Interviewer: The target is a DUF559 domain-containing protein from the Microgenomates group, with this sequence: MKFPYNSPLMVDRRRQLRAQSSKPEDILWNQIKNNKLGFKFRRQYSIQSYVLDFFCPEKRINIEIDGRQHAKSLEYDQYRDRYMNALDIIVLRFSAQRIFHDLDTVIKEIMSLS

The starting design is an 88-residue minibinder: SDEEIEEEVEDRVKSLAYADRAEIVDILFEQGGLSDEEIKEIKRRFKKKVEKKLEKLKKKYGKYFNEEVKDEVLKELSKWIDKLFKKQ

Predicted structure:
């Protein structure tokens, strides 16, 4: 018997690619990009030292996705939100869990501000 | 297409001056008590900067520049800065 042995070191690349492609930021972006909701969002938009995850300049909406564990304090978030509110920017925060499990309600909430 | 260019120009006009607005908010958040004269000068400088940026966009984009969108943006920015300093 001289058939080539299939190495057990070959990893199932389909499983790896599927696991790596499910970031909450990418899931939400696919729903709002290209004016899908009727207004244009920008990704990773900078205002001074702040980087906004998603921003609609026309409607003045900032969307932030909170990680499972964030290094920033509640006080930091409260100060940042006051800063954005002074710019007339509405801040919407969604957990990664809502993006994964309740995306339809997230989209409805974003659209309610139109 | 002309429609796509018009939409992009409108988006640039509507997105105008967020960095300049943030500079004003920085002053307000860092400084205690601004005089009426300081506020008046801040408003004057901001309006001048915005009008200059709008003129550059108008020159750059010509027929694709929408005067009605410009007027809306100027009105909104004027309301914003008045509201920002009305909290006394």
């Amino acid at each position: 018997m001289k058939f080539p042995y299939n190495s057990p070191l070959m990893v199932d690349r389909r499983r790896q690619l599927r696991a790596q492609s499910s970031k909450p930021e990418d899931i939400l972006w696919n729903q709002i990009k290209n004016n899908k909701l009727g207004f244009k969002f920008r990704r990773q938009y900078s205002i001074q030292s702040y980087v906004l995850d998603f921003f609609c300049p026309e409607k003045r909406i900032n969307i932030e996705i909170d990680g499972r564990q964030h290094a920033k304090s509640l006080e930091y978030d409260q100060y940042r939100d006051r800063y954005m509110n002074a710019l007339d920017i509405i801040v919407l925060r969604f957990s990664a869990q809502r993006i994964f499990h309740d995306l339809d309600t997230v989209i409805k909430e974003i659209m309610s501000l139109s | 297409s002309d429609e796509e260019i018009e939409e992009e120009v409108e988006d640039r006009v509507k997105s105008l001056a967020y960095a300049d607005r943030a500079e004003i908010v920085d002053i307000l958040f860092e400084q205690g008590g601004l005089s009426d004269e300081e506020i008046k000068e801040i408003k004057r400088r901001f309006k001048k900067k915005v009008e200059k940026k709008l003129e550059k966009l108008k020159k750059k984009y010509g027929k694709y520049f929408n005067e009605e969108v410009k007027d809306e943006v100027l009105k909104e920015l004027s309301k914003w800065i008045d509201k920002l300093f009305k909290k006394q």

Where do the two meet?

Designer: Every structure and outcome here is a computational prediction, and no affinity is measured. Binder helix 1 runs from the target's charged Lys40, Arg42 and Glu58, across its hydrophobic Phe55, Pro57 and Ile89, to a target helix bearing Tyr79, Arg82, Tyr83, Ala86 and Leu87. Binder helix 3 lies alongside, reaching target Arg60, Ala86, Leu87 and Asp88. Each mutant is compared with the template, the best design so far.

Interviewer: What happens with p.Asp11Met + p.Lys14Pro?

Designer: Predicted affinity is much lower. In helix 1, binder Asp11 forms salt bridges with target Lys40 and Arg42, and binder Lys14 forms one with target Glu58. The replacements still touch the target but cannot pair with its charges. Proline, which lacks a backbone amide hydrogen, may also disturb the helix.

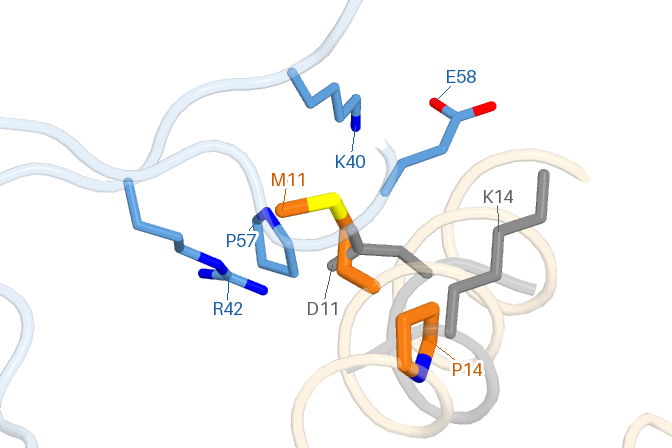
The p.Asp11Met + p.Lys14Pro sites, with old side chains gray, new ones orange, and target Lys40, Arg42, Pro57 and Glu58 blue. Dashes in these pictures mark polar contacts in a single prediction; some don't hold up in repeat predictions, and the text doesn't count them.

Interviewer: And p.Tyr18Phe + p.Ala22Pro + p.Glu76Tyr + p.Leu84Phe?

Designer: This mutant ranks far lower. It has no reliable placement on the target, so only the old contacts offer clues. Phenylalanine lacks the hydroxyl with which binder Tyr18 can bond to the backbone of target Pro57, and replacing binder Glu76 removes the charge paired with target Arg60.

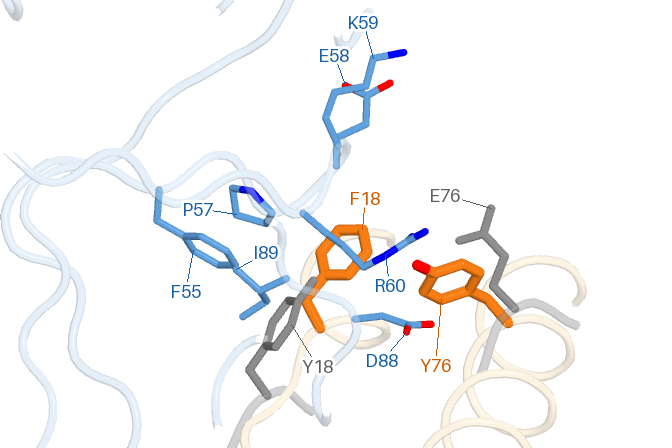
The substitutions p.Tyr18Phe + p.Glu76Tyr, laid onto the earlier pose near target Phe55, Pro57, Arg60 and Ile89.

Interviewer: How does p.Lys14Tyr + p.Ile39Val fare?

Designer: Computed binding goes up, and this becomes the template. Binder Tyr14 gives up the salt bridge to target Glu58 and lies against both that residue and target Pro57. Aromatic rings stack well on proline, which may outweigh the lost charge pair. Binder position 39, in helix 2, makes no lasting contact, though its contribution cannot be separated.

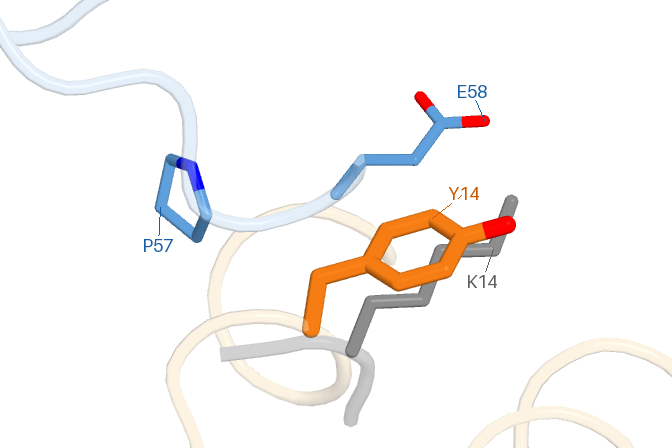
The substitution p.Lys14Tyr beside target Pro57 and Glu58.

Interviewer: What about p.Ser15Asp + p.Ala22Gly?

Designer: It is far inferior by the score. Binder Asp15 gains a salt bridge to target Arg42 and a hydrogen bond to target Tyr45, but glycine loses alanine's packing against target Gln48 and Tyr83. That loss, together with glycine's tendency to loosen helices, may outweigh the polar gains.

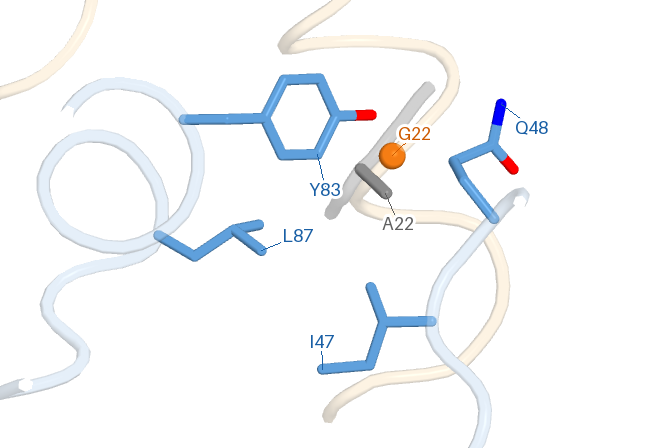
The substitution p.Ala22Gly among target Ile47, Gln48, Tyr83 and Leu87.

Interviewer: And p.Glu7Ala + p.Arg12Tyr + p.Arg21Glu + p.Glu76Pro?

Designer: Predicted affinity is far lower, with no dependable model of the complex. Binder Arg21 sits near target Arg60, so reversing its charge looks helpful, and the other replaced residues only graze the target. Proline may disrupt helix 3, but the contacts do not settle the cause.

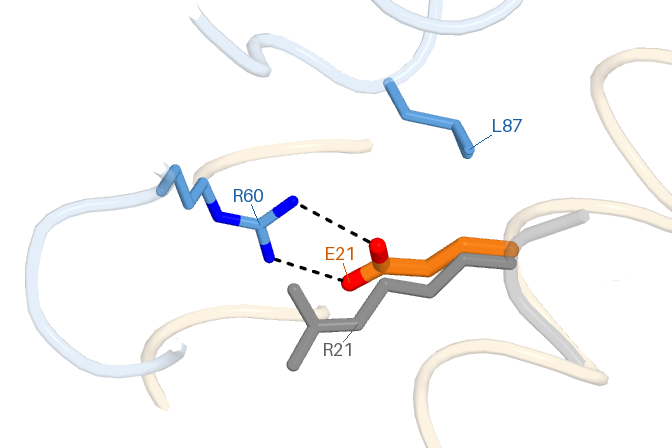
The substitution p.Arg21Glu near target Arg60 and Leu87.

Interviewer: What does p.Ser15Asp + p.Asp26Pro do?

Designer: It is expected to reduce affinity greatly. Binder Asp15 again engages target Arg42 and Tyr45, while binder Asp11 loses its bridge to that arginine. Proline at binder position 26 still touches target Tyr83 but forfeits the hydrogen bonds to it and to target Gln48. Those losses and a strained helix are plausible causes.

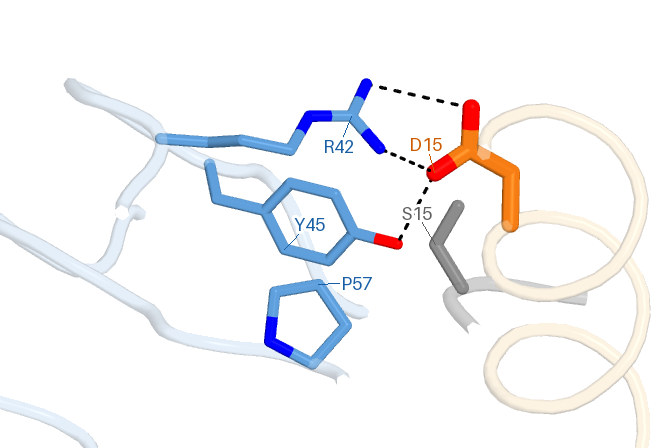
The substitution p.Ser15Asp with target Arg42, Tyr45 and Pro57.

Interviewer: And p.Ser15Asp + p.Arg21Met?

Designer: This mutant ranks higher and becomes the template. Where serine offers target Arg42 a hydrogen bond, binder Asp15 forms a salt bridge and also bonds to target Tyr45. Binder Met21 removes a positive charge from beside target Arg60 and rests against target Leu87. Both changes look chemically suitable, although neither is tested alone. The result suggests that the earlier Asp15 mutants suffer from their accompanying glycine or proline.

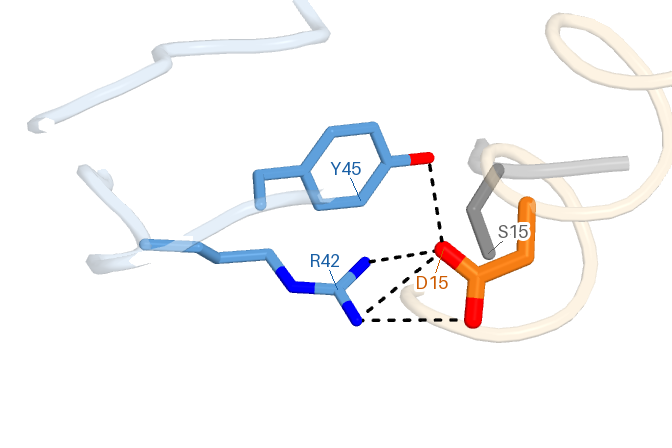
The substitution p.Ser15Asp near target Arg42 and Tyr45, with the old binder laid onto the new pose.

Interviewer: What comes of p.Tyr18Met + p.Ala22Ile?

Designer: Computed binding is essentially unchanged, so the template stays. Binder Met18 keeps contact with target Phe55 but trades target Pro57 and Ile89 for Ile47 and Leu87, which binder Ile22 also reaches. Both positions lose their hydrogen bonds, and the new hydrophobic packing may roughly compensate.

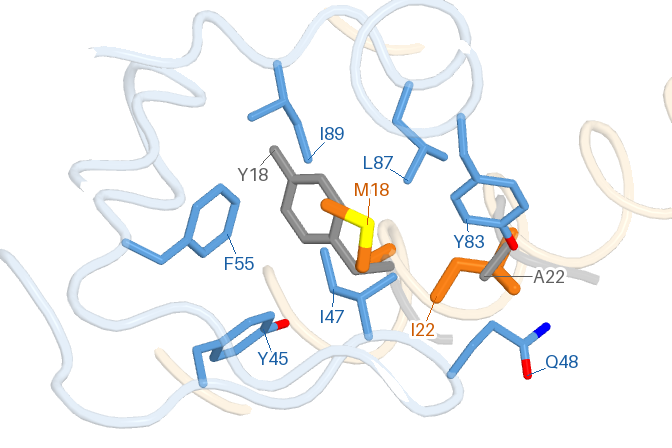
The substitutions p.Tyr18Met + p.Ala22Ile among target Ile47, Gln48, Phe55, Tyr83 and Leu87.

Interviewer: How about p.Asp11Glu + p.Tyr14His + p.Met21Ile + p.Val25Ala?

Designer: It ranks much lower, and its position on the target is uncertain. In the template, binder Val25 nestles against target Tyr83, Ala86 and Leu87, with binder Met21 also on that leucine. Alanine may underfill this patch, and branched isoleucine may fit less easily than methionine, but any of the substitutions could contribute.

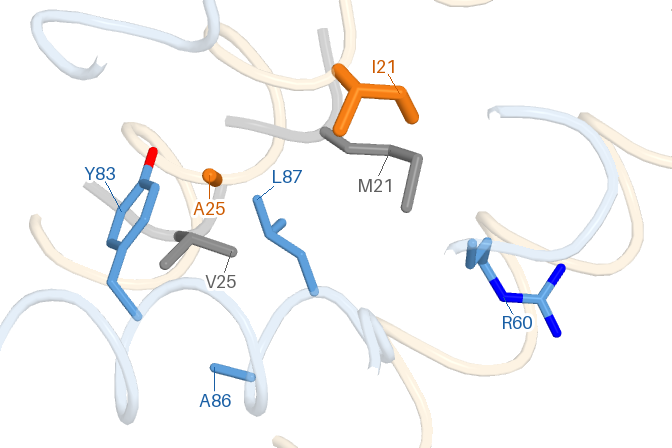
The substitutions p.Val25Ala + p.Met21Ile near target Arg60, Tyr83, Ala86 and Leu87.

Interviewer: And p.Ala17Leu + p.Asp20Ser + p.Lys47Arg + p.Tyr64Asn?

Designer: Predicted affinity is higher, and all four substitutions enter the template. Binder positions 17 and 20 lie in helix 1, 47 in helix 2 and 64 in a loop. None touches the target consistently before or after, so contacts do not explain the gain. An effect on the binder's own fold is possible.

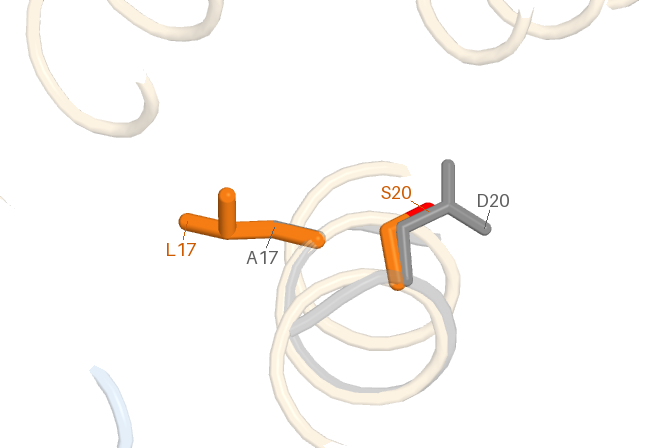
The substitutions p.Ala17Leu + p.Asp20Ser, with no target residue close enough to draw.

Interviewer: What happens with p.Ala22Leu + p.Glu76Asp?

Designer: Computed binding goes down sharply. Binder Leu22 touches target Tyr83 but loses alanine's backbone hydrogen bond to it and the contact with target Gln48. The shorter binder Asp76 no longer reaches target Arg60. The whole binder shifts, and its Asp11 loses bonds to target Lys40 and Arg42. Bulk alone seems an incomplete explanation, since isoleucine is tolerated at position 22 alongside binder Met18.

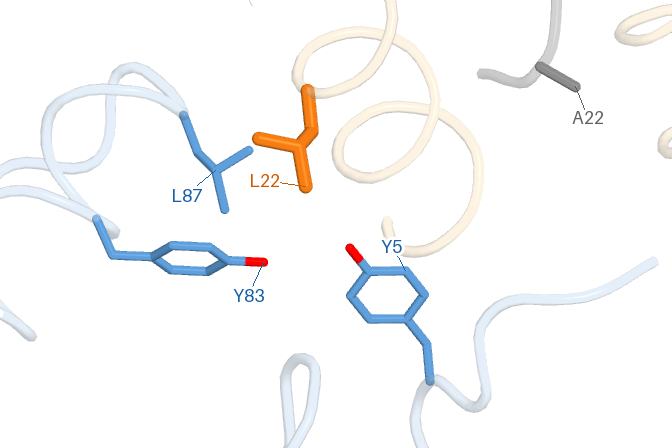
The substitution p.Ala22Leu near target Tyr5, Tyr83 and Leu87, with the old binder laid onto the new pose.

Interviewer: And p.Asp11Asn + p.Arg12Met + p.Met21Leu + p.Glu23Phe?

Designer: By the score, it is far inferior. Neutral binder Asn11 cannot keep the salt bridge to target Lys40, and binder Glu7 loses its own, although binder Glu10 gains one. Binder Leu21 only brushes target Leu87, and position 23 stays peripheral. These losses apparently exceed any relief from removing binder Arg12's charge beside target Arg42.

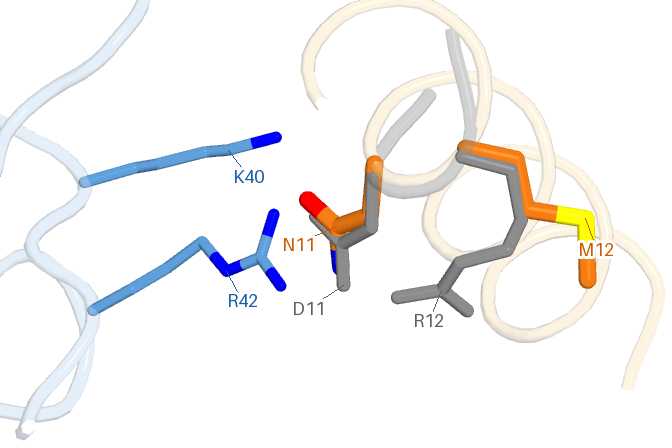
The substitutions p.Asp11Asn + p.Arg12Met beside target Lys40 and Arg42.

Interviewer: How does p.Tyr14Leu + p.Glu23Gln + p.Glu76Asp + p.Trp80Tyr compare?

Designer: It ranks lower. Binder Leu14 keeps contact with target Pro57 but not Glu58, and binder Asp76 again falls short of target Arg60. Binder Tyr80 preserves tryptophan's hydrogen bond to the backbone of target Ala86 and adds packing, while binder Gln23 remains marginal. That makes positions 14 and 76 the likelier causes.

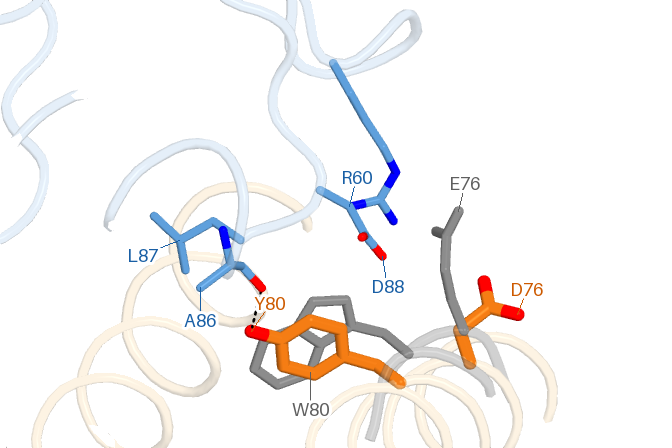
The substitutions p.Trp80Tyr + p.Glu76Asp with target Arg60, Ala86, Leu87 and Asp88.

Interviewer: What about p.Asp11Leu + p.Tyr18Lys + p.Glu23Gln + p.Glu76Tyr?

Designer: Predicted affinity is much lower, and no trustworthy arrangement emerges. The mutant removes acids that pair with target Lys40 and Arg60. It also puts a charge where binder Tyr18 covers target Phe55, Pro57 and Ile89, probably a poor match for that nonpolar surface.

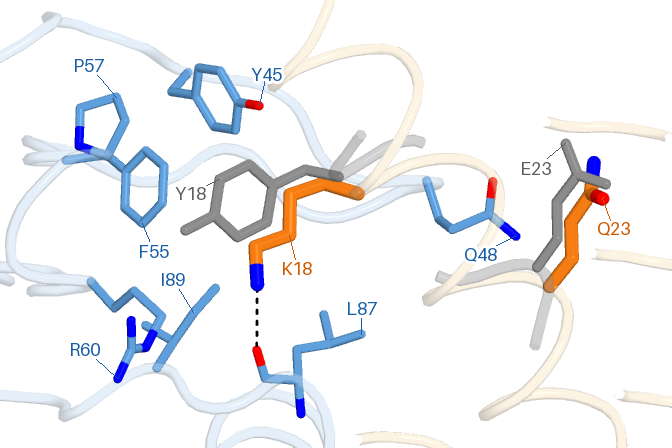
The substitutions p.Tyr18Lys + p.Glu23Gln near target Gln48, Phe55, Pro57 and Ile89.

Interviewer: And p.Glu7Asp + p.Glu23Arg?

Designer: The pair is expected to reduce affinity. Binder Asp7, one carbon shorter than glutamate, loses the salt bridge to target Lys40, while binder Arg23 hardly meets target Gln48. Elsewhere, binder Met21 leaves target Leu87, and binder Glu76 and Trp80 lose their bonds to target Arg60 and Ala86. New contacts, including binder Lys43 with target Ala86, apparently do not compensate.

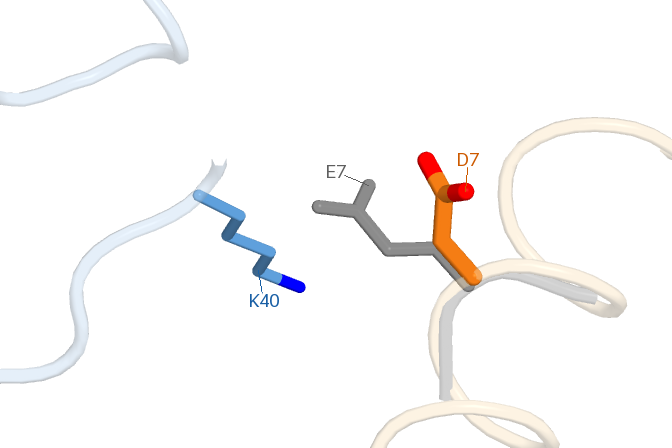
The substitution p.Glu7Asp beside target Lys40.

Interviewer: What does p.Tyr14Trp + p.Met21Ile + p.Asp26Glu + p.Leu84Val give?

Designer: Computed binding goes down steeply. Binder Trp14 and Ile21 keep their predecessors' partners. Binder Glu26 still bonds to target Tyr83 but loses the hydrogen bond to target Gln48, and the shorter binder Val84 scarcely reaches target Ala86. Side-chain length may matter at both sites, though these modest changes do not fully explain so large a drop.

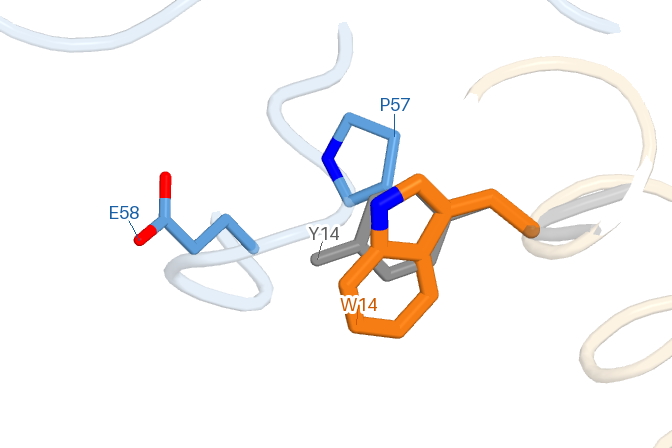
The substitution p.Tyr14Trp with target Pro57 and Glu58.

Interviewer: And p.Arg12Gln + p.Val25Ile + p.Asp26Glu + p.Leu84Pro?

Designer: This mutant is inferior by the score. Binder Gln12 removes a like charge near target Arg42, and binder Ile25 retains valine's contacts. However, binder Glu26 again lacks the hydrogen bond to target Gln48, and binder Pro84 leaves target Ala86. Binder Trp80 also comes off target Leu87, perhaps because proline distorts helix 3.

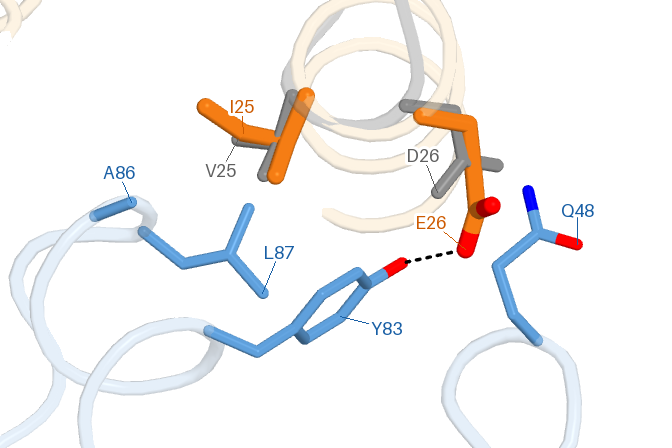
The substitutions p.Val25Ile + p.Asp26Glu among target Gln48, Tyr83, Ala86 and Leu87.

Interviewer: Which design is best overall?

Designer: The template carrying p.Lys14Tyr + p.Ser15Asp + p.Ala17Leu + p.Asp20Ser + p.Arg21Met + p.Ile39Val + p.Lys47Arg + p.Tyr64Asn. It ranks far higher than the start, and its interface is predicted with confidence. Its sequence is: SDEEIEEEVEDRVYDLLYASMAEIVDILFEQGGLSDEEVKEIKRRFRKKVEKKLEKLKKKYGKNFNEEVKDEVLKELSKWIDKLFKKQ

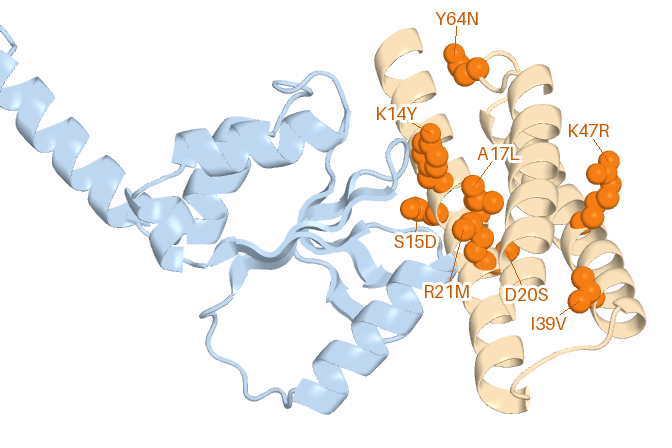
The whole final complex, with the target pale blue, the binder pale orange and side chains that differ from the start as orange spheres.

Interviewer: What does this target want from a binder?

Designer: The substitutions come in groups, so preferences at single positions are inferences. The predictions favor acids facing the target's basic residues: binder Glu7 and Asp11 at target Lys40, binder Asp15 at target Arg42, and binder Glu76 at target Arg60. Length seems to count, with glutamate preferred at 7 and 76, and aspartate at 26, where it bonds to target Gln48 and Tyr83.

They also favor hydrophobic cover through the middle: binder Tyr14 and Tyr18 around target Pro57, uncharged binder Met21 on target Leu87, and binder Val25 and Leu84 against the target helix. Alanine suits binder position 22, although isoleucine with methionine at 18 does about as well. Binder Phe29 and Trp80 add aromatic packing on that helix, and binder Lys83 pairs with target Asp88, though positions 29 and 83 are never varied.

The predictions argue against proline or glycine in the contacting helices, a neutral residue at binder position 11, a positive charge beside target Arg60 or over the hydrophobic patch, and smaller side chains at binder positions 25 and 84.